Antibody substitutions against a BrnT family toxin

The target is a bacterial BrnT family toxin: MRYDWDETKRQSNIAKHGVDFVAADGFEWDVAFVMTSQSANEPRLVAIAPINLRLHVLVFSIETRIVRIISLRKANKREAKLYAAQT

The starting antibody Fv, with each chain numbered sequentially: VH: QVQLQQSGPRLVRPSQTLSLTCAISGDSVSNSKHIWSWIRQSPSRGLEWLGRTRYYDGWRNYYAVSVKSRITVNPDTSRNQFTLQLNSVTPEDTALYYCARAGPESVLFTSFDYWGQGTLVTVSS VL: QSALTQPASVSGSPGQSITISCTGTSSDPNGLALASWYQQHPDKAPKVLLYDVSTRASGVSSRFSGSKSGNTASLTISGLQAEDQADYHCSSKDGSTTLVFGGGTKLTVL

Predicted starting complex, target first:
């Protein structure tokens, strides 16, 4: 998996969520629940899956075999319940 | 040059366990970049993904809901292969069975780039 | 959550363009996510054509293209050729974490 990101977004994500985008290397894509964002002016996708056995929410777009990371955070209770219902 | 070579019996009696083996050359079953899946095909139901094994910080298995109670997919690193076991089979399990590899090229690991030759398994008395 | 719906058959003449649809039936508004497409000739294993909606697999002709609009993914084959006569399958995680395939579409080249 190849990742790309805006460095300013990476730093703000660390400050806001305490999660570095490099943690995406452990994101379990093959068991991810994925949906499209309804509110974005640009095409964006939202994925819920574990990193190190802890559910995370990854907001991203795809560009020619590259996953562009927009935000990454731990899942909240509502999102964890949604994920469990899909497995 | 990756190759997947299937083996196993082609006739299984109802209520018994269907067992198939997929031997891998040119890659490792423990290669964390890839998942190792079983997919079957029948005229009435088309292609059905059954389950997969993967090594990513430990062995992780995932199975289709329709067969989850009856299926096991086991890796074997010493022989560089993975197996399908499907318990309590009925004639509805008659199908052409494939093993297949997918990698991180597709976000959802839905790009199966190498397939076994297929094994037609008949479940009948 | 649901099966992916494809037309049972489509047909076209050499040189034409044809489109095969793949529609999710999930109750979620954006249930269909990141489709893949496979070509399967008789007595052969499926061969991946497209993944992540529109990315061509290595060695696949630019005549094959993919798109998605809402809960429908589409495979378009331009400049139709006789060897394109085959079965075509879509796959995705339609509103679930489980991979599903569509019922398949038989393409006839006349």
């Amino acid at each position: 998996m190849r990742y790309d990101w805006d460095e300013t977004k990476r730093q703000s994500n660390i400050a806001k969520h305490g999660v570095d985008f490099v943690a995406a290397d452990g994101f379990e894509w093959d068991v991810a629940f994925v949906m499209t964002s309804q509110s974005a002016n640009e095409p964006r996708l939202v994925a819920i899956a574990p990193i190190n056995l802890r559910l995370h929410v990854l907001v991203f777009s795809i560009e020619t075999r590259i996953v562009r990371i927009i935000s990454l955070r731990k899942a909240n209770k509502r999102e964890a319940k949604l994920y469990a219902a899909q497995t | 040059q990756v190759q997947l070579q299937q083996s196993g019996p082609r006739l299984v009696r109802p209520s018994q366990t269907l067992s198939l083996t997929c031997a891998i050359s040119g890659d490792s079953v423990s290669n964390s970049k890839h998942i190792w899946s079983w997919i079957r095909q029948s005229p009435s139901r088309g292609l059905e993904w059954l389950g997969r094994t993967r090594y990513y910080d430990g062995w992780r298995n995932y199975y289709a809901v329709s067969v989850k109670s009856r299926i096991t997919v086991n890796p074997d690193t010493s022989r560089n292969q993975f197996t399908l076991q499907l318990n309590s089979v009925t004639p509805e399990d008659t199908a052409l069975y494939y093993c297949a590899r997918a990698g991180p090229e597709s976000v959802l690991f839905t790009s199966f780039d190498y397939w076994g030759q297929g094994t037609l398994v008949t479940v009948s008395s | 959550q649901s099966a992916l719906t494809q037309p049972a058959s489509v047909s076209g003449s050499p040189g034409q363009s044809i489109t095969i649809s793949c529609t999710g039936t999930s109750s979620d508004p954006n249930g269909l996510a990141l489709a893949s497409w496979y070509q399967q000739h008789p007595d052969k294993a499926p061969k991946v054509l497209l993944y992540d909606v529109s990315t061509r697999a290595s060695g696949v002709s630019s005549r094959f293209s993919g798109s998605k609009s809402g809960n429908t993914a589409s495979l378009t084959i331009s400049g139709l050729q006789a060897e394109d006569q085959a079965d075509y399958h879509c796959s995705s995680k339609d509103g679930s974490t489980t991979l599903v395939f569509g019922g398949g579409t038989k393409l006839t080249v006349l």

All structures and outcomes here are computed predictions, and experiments might show something different.

Q: What is the effect on binding of VH Arg60→Asp with VL Tyr51→Trp and Gly95→Val?

A: Strongly negative, by prediction. In the starting design, VH Arg60 in CDR-H2 forms a salt bridge with target Glu28, framework VL Tyr51 hydrogen-bonds to target Arg65, and VL Gly95 grazes target Phe33 and Gln86. Aspartate might repel Glu28, but this candidate has no reliable modelled complex to show the cause.

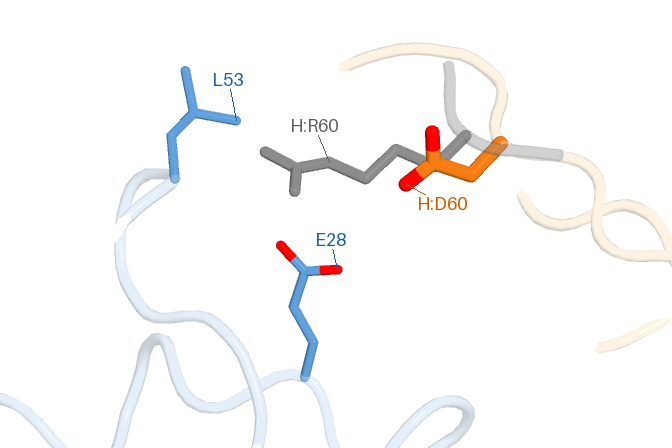
VH Arg60→Asp is shown with the old side chain gray, the new one orange, and target Glu28 and Leu53 blue. The close-ups each come from a single predicted structure, whose polar contacts are dashed; the text goes by what most predictions agree on, which may be fewer bonds.

Q: Does a candidate with VL Pro29→Glu and Asn30→Phe outperform the working design?

A: No; predicted performance is on par, and the starting sequence stays. In CDR-L1, either residue at 29 only brushes target Gln38, while packing at 30 moves from target Thr36 to Met35. VL Tyr51 loses its hydrogen bond to target Arg65 with no evident net cost.

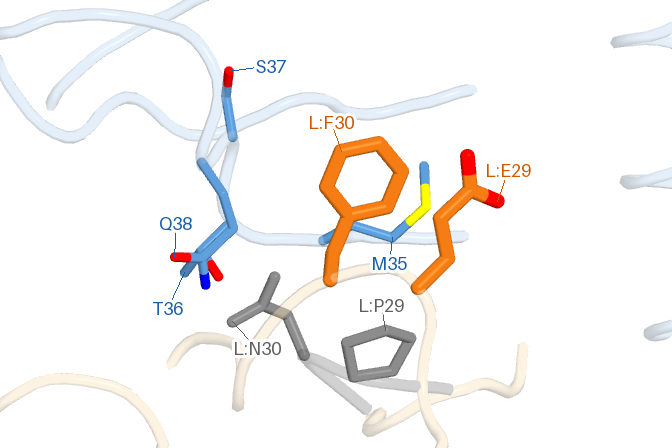
VL Pro29→Glu and Asn30→Phe appear beside target Met35, Thr36 and Gln38.

Q: Is the binder improved by VL Thr55→Gln, Lys93→Leu and Thr97→His?

A: It appears not; predicted binding worsens greatly. In the working design, VL Thr55 rests on target Arg65, VL Lys93 hydrogen-bonds to the backbone of target Trp29 and Asp30, and VL Thr97 lies against target Phe33, Tyr83, Gln86 and Thr87. The candidate cannot be placed confidently. Leucine's side chain cannot make lysine's bonds, though any of the substitutions could contribute.

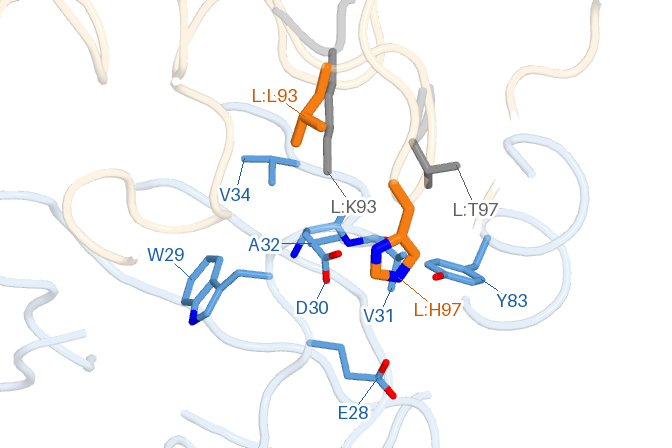
VL Lys93→Leu and Thr97→His are laid onto the earlier pose near target Trp29, Asp30 and Tyr83.

Q: Do VH Tyr56→Lys and Phe109→Pro damage binding?

A: They don't; predicted binding improves, and this becomes the working design. VH position 56 gives up target Asp25 and Gly26, and position 109 in CDR-H3 gives up target Trp29 and Asp30. The pose shifts: VH Arg52 trades its salt bridge with target Asp30 for a bond to that residue's backbone, and VL Ala33 gains target Met35. The new seating may explain the gain, but neither substitution can be credited alone.

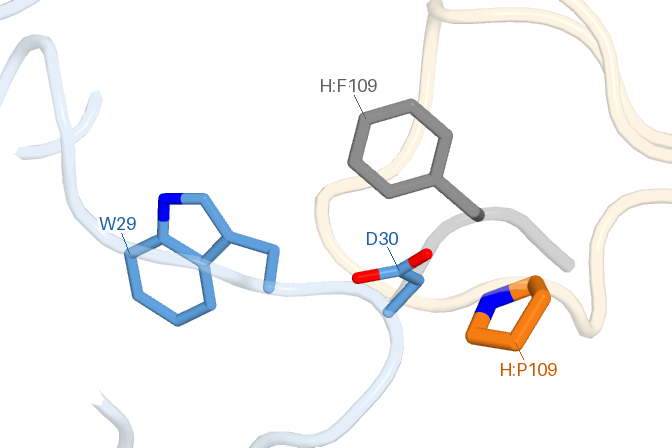
VH Phe109→Pro appears with target Trp29 and Asp30.

Q: What is the effect of VH Lys56→Tyr with VL Asp94→Glu and Ser96→Thr?

A: Positive, by prediction, and all three carry forward. The restored VH tyrosine grazes target Glu28, while VL position 94 still has no lasting contact. In CDR-L3, Thr96 keeps serine's packing on target Phe33 and Tyr83 and its backbone pairing with Gln86, losing other hydrogen bonds but adding packing on Gln86. Threonine's extra methyl may help, though its effect is not isolated.

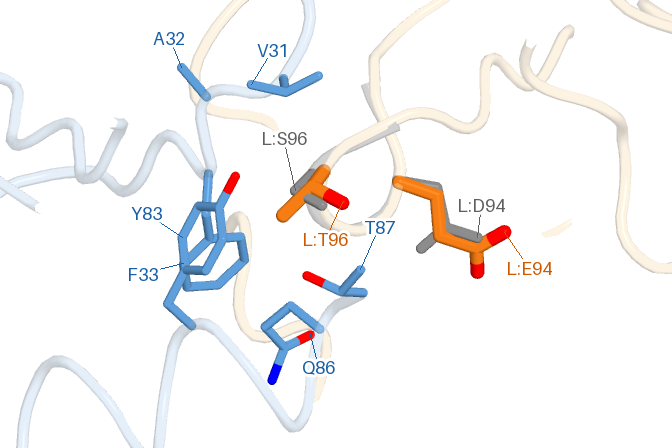
VL Asp94→Glu and Ser96→Thr appear near target Phe33, Tyr83, Gln86 and Thr87.

Q: Does the VL Asp52→Leu candidate outperform the working design?

A: No; it is predicted to underperform. Both side chains at this CDR-L2 position touch target Ile62, seemingly a good partner for leucine. However, as nearby contacts rearrange, VH Val107 loses target Phe60 and VL Leu34 loses target Leu45, suggesting a disturbed fit.

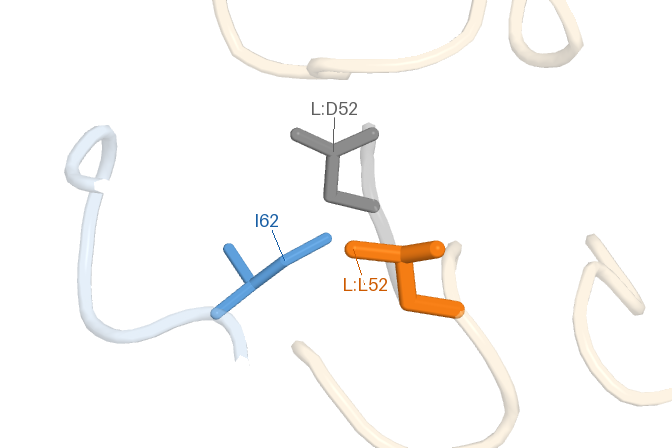
VL Asp52→Leu is shown beside target Ile62.

Q: Is the binder improved by VL Asn30→Ile, Tyr51→Arg and Thr96→Lys?

A: It appears not; modelled binding is far worse. VL Ile30 loses asparagine's packing on target Phe33 and its bond to the backbone of target Val34. VL Arg51 replaces a hydrogen bond to target Arg65 with a nearby positive charge, which is probably repulsive. VL Lys96 still reaches target Tyr83 and Gln86 but leaves Phe33. Their separate costs are unknown.

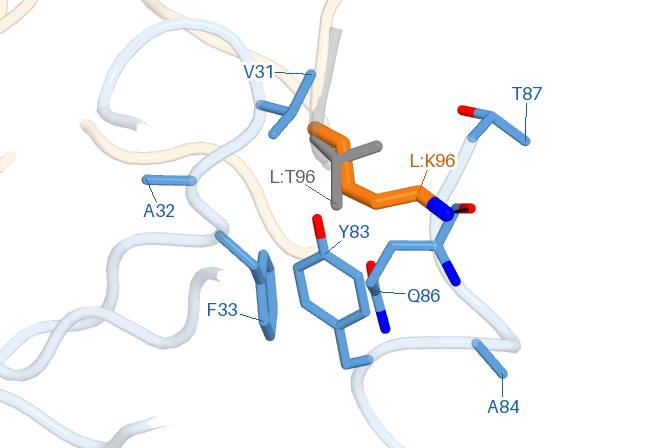
VL Thr96→Lys appears with target Phe33, Tyr83, Gln86 and Thr87.

Q: Do VH Arg60→Tyr and Val107→Ile with VL Ser58→Asp damage binding?

A: They do; predicted binding suffers badly, and no dependable pose emerges. Tyrosine cannot keep the salt bridge to target Glu28. VH Val107 nestles among target Met1, Trp29, Phe60 and Ile62, where even isoleucine might be crowded. VL Ser58 has no stable contact to lose, although its substitution could still matter.

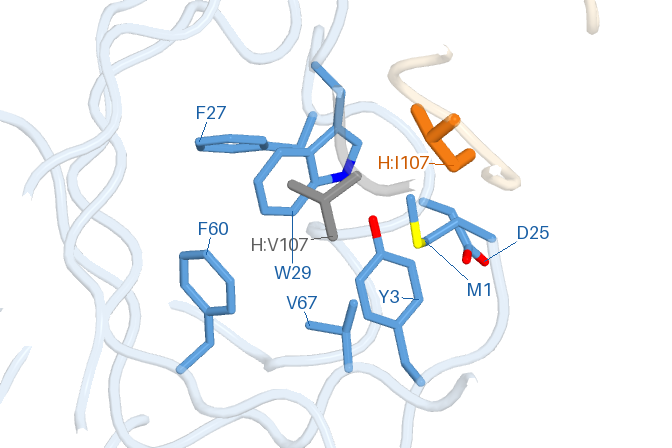
VH Val107→Ile is laid onto the earlier pose among target Met1, Trp29, Phe60 and Val67.

Q: What is the effect of VL Asn30→Trp and Thr55→Glu?

A: Strongly negative, by prediction. VL Trp30 lies against target Phe33 and Met35 but lacks asparagine's bond to the backbone of target Val34. VL Glu55 could in principle pair with target Arg65, yet it loses threonine's contact there and forms nothing lasting. Opposite charges presumably need suitable geometry too.

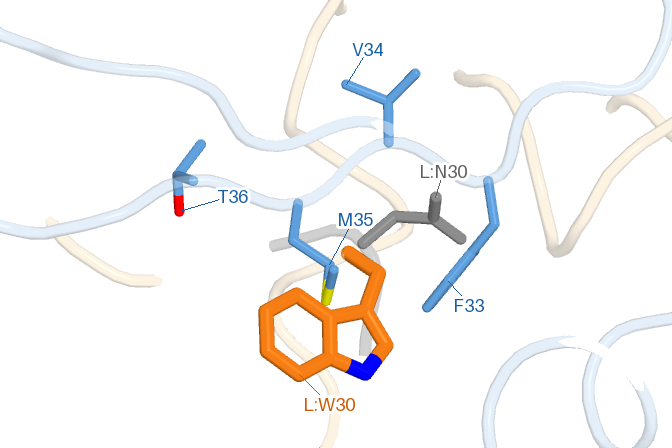
VL Asn30→Trp appears beside target Phe33, Val34, Met35 and Thr36.

Q: Does a candidate with VH Arg60→Tyr, VH Val107→Lys and VL Gly95→Val outperform the working design?

A: No; it is predicted to fall far short. The arginine that pairs with target Glu28 is gone, lysine brings a charge to a position facing hydrophobic residues, and valine adds bulk where VL Gly95 skims target Ala32, Phe33 and Gln86. Each is a plausible liability, but the candidate's placement is too uncertain to say more.

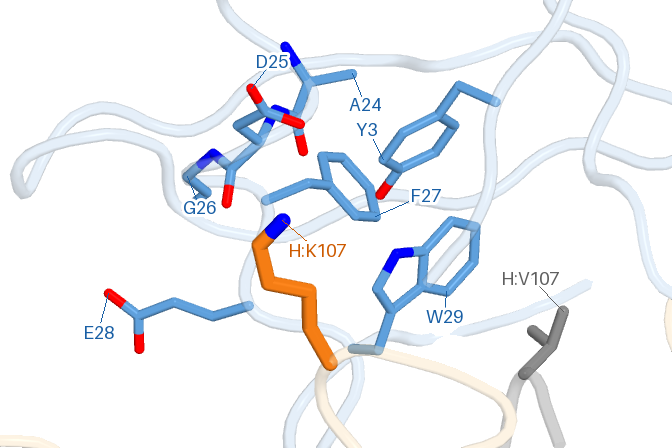
VH Val107→Lys is laid onto the earlier pose near target Tyr3, Asp25, Phe27 and Trp29.

Q: Is the binder improved by VL Ala33→Phe?

A: It appears not; predicted binding drops sharply. The small CDR-L1 alanine fits against target Val34 and Met35, whereas phenylalanine holds no consistent contact. VL Leu34 also loses target Leu45, and VL Asp52 loses target Ile62. The ring is probably too large for this spot.

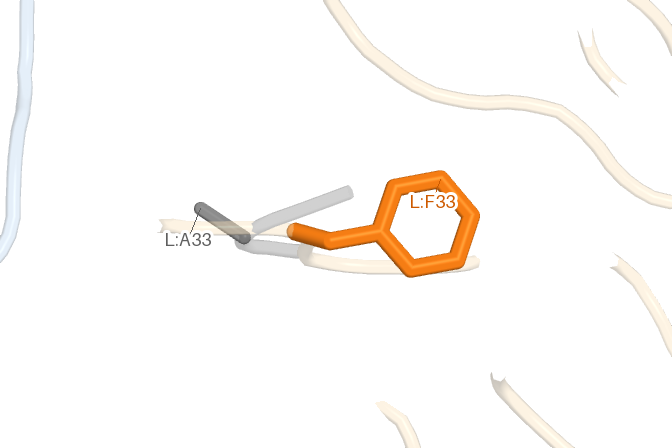
VL Ala33→Phe is shown with the old binder laid onto the new pose and no target residue close enough to draw.

Q: Do VL Arg56→Asp and Lys93→Arg damage binding?

A: They don't; predicted binding is about the same, and the working design stays. VL position 56 bonds to target Arg65 through its own backbone, which may explain why charge reversal is tolerated. VL Arg93 remains a positively charged hydrogen-bond donor, reaching the target backbone at Asp30 and Ala32 instead of Trp29 and Ala32.

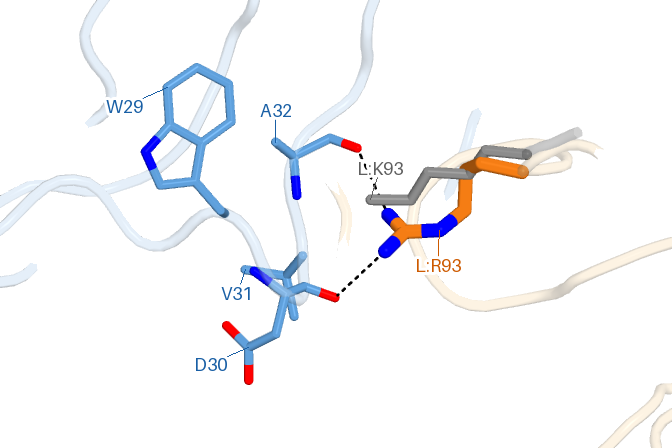
VL Lys93→Arg appears with target Trp29, Asp30, Val31 and Ala32.

Q: What is the effect of VH Arg54→Lys with VL Lys93→Tyr?

A: Strongly negative, by prediction, with no trustworthy pose. VH Arg54 forms a salt bridge with target Asp30; lysine keeps the charge but has less reach. Tyrosine at VL 93 puts a neutral ring where lysine bonds to the backbone of target Trp29 and Ala32. Either change could loosen the hold on this loop.

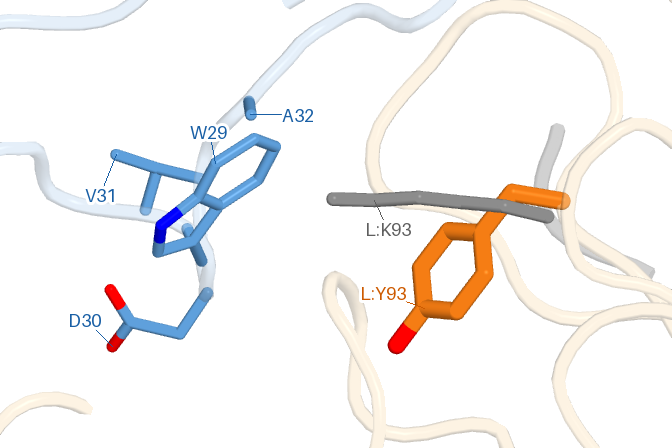
VL Lys93→Tyr is laid onto the earlier pose beside target Trp29, Asp30 and Ala32.

Q: Does the VH Pro109→Leu candidate outperform the working design?

A: Yes; it is predicted to bind better and becomes the working design. Leucine lightly touches target Trp29 and Asp30, where proline has no lasting contact. VH Ile35 gains packing on target Asp30, VH Arg52 regains its salt bridge there, and VH Leu108 meets target Val34, although VL Ala33 loses its packing. The benefit may therefore come largely through neighbouring residues.

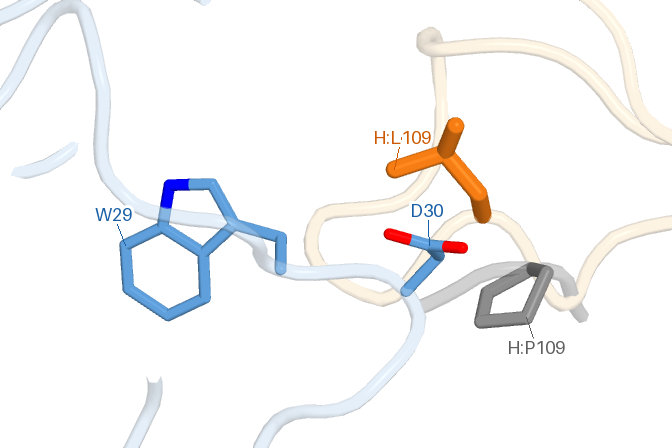
VH Pro109→Leu appears beside target Trp29 and Asp30.

Q: Is the binder improved by VL Asp52→Tyr?

A: It appears not; predicted binding worsens. Tyrosine still touches target Ile62, but VH Val107 loses that residue and VH Leu108 loses target Val34, despite new VL contacts elsewhere. As with leucine here, a larger, uncharged side chain seems to unsettle nearby packing.

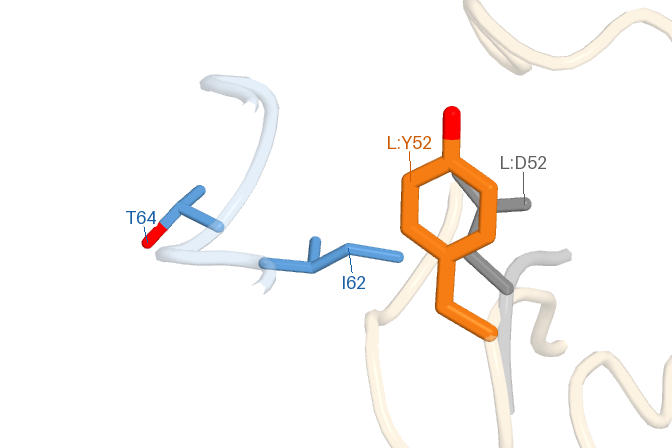
VL Asp52→Tyr appears with target Ile62 and Thr64.

Q: Does VL Lys93→Met damage binding?

A: It does; predicted binding suffers greatly. Methionine rests against target Val34 but cannot replace lysine's hydrogen bonds to the backbone of target Trp29, Asp30 and Ala32. VH Ile35 and Arg52 also lose packing on target Asp30. Since the arginine candidate holds level, this position probably needs a positively charged donor.

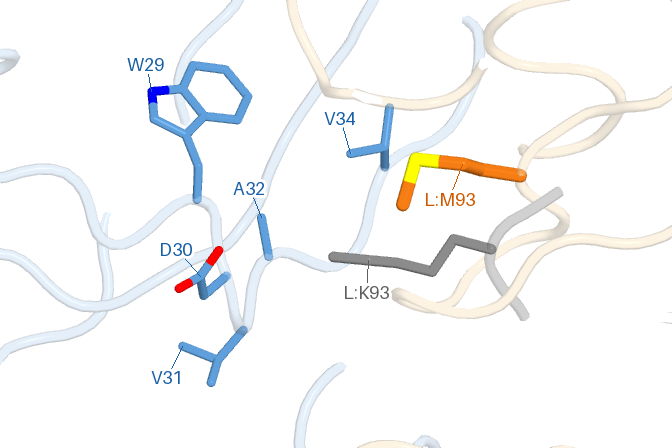
VL Lys93→Met appears with target Trp29, Asp30, Ala32 and Val34.

The best design overall carries VH Phe109→Leu with VL Asp94→Glu and Ser96→Thr, and is predicted to bind far better than the start, with a confidently modelled interface: VH: QVQLQQSGPRLVRPSQTLSLTCAISGDSVSNSKHIWSWIRQSPSRGLEWLGRTRYYDGWRNYYAVSVKSRITVNPDTSRNQFTLQLNSVTPEDTALYYCARAGPESVLLTSFDYWGQGTLVTVSS VL: QSALTQPASVSGSPGQSITISCTGTSSDPNGLALASWYQQHPDKAPKVLLYDVSTRASGVSSRFSGSKSGNTASLTISGLQAEDQADYHCSSKEGTTTLVFGGGTKLTVL

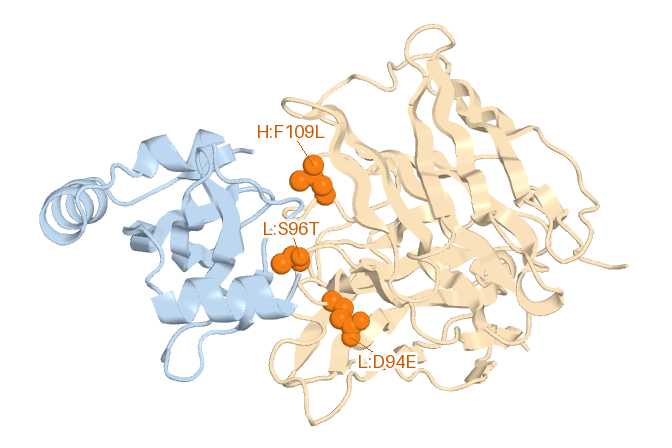
The final complex shows the target in pale blue, the binder in pale orange, and side chains that differ from the start as orange spheres.

The predictions favor positive side chains around the target loop from Glu28 to Ala32: VH Arg52 and Arg54 at Asp30, VH Arg60 at Glu28, and lysine, or perhaps arginine, at VL 93 for the loop's backbone. They also favor aliphatic packing, with VH Val107, VH Leu108 and VL Leu34 covering target Met1, Trp29, Val34, Leu45 and Ile62, and leucine over proline at VH 109. Polar residues complete the modelled interface: VL Asn30 bonds to the target's strand backbone, VL Thr96 meets target Phe33, Tyr83 and Gln86, and VL Tyr51 and Thr55 meet target Arg65.

Single substitutions argue against a bulky ring at VL 33, larger uncharged replacements for VL Asp52, and loss of the donor at VL 93. With less certainty, combined substitutions argue against replacing VH Arg60, VH Val107 or VL Gly95, or placing a positive charge beside target Arg65.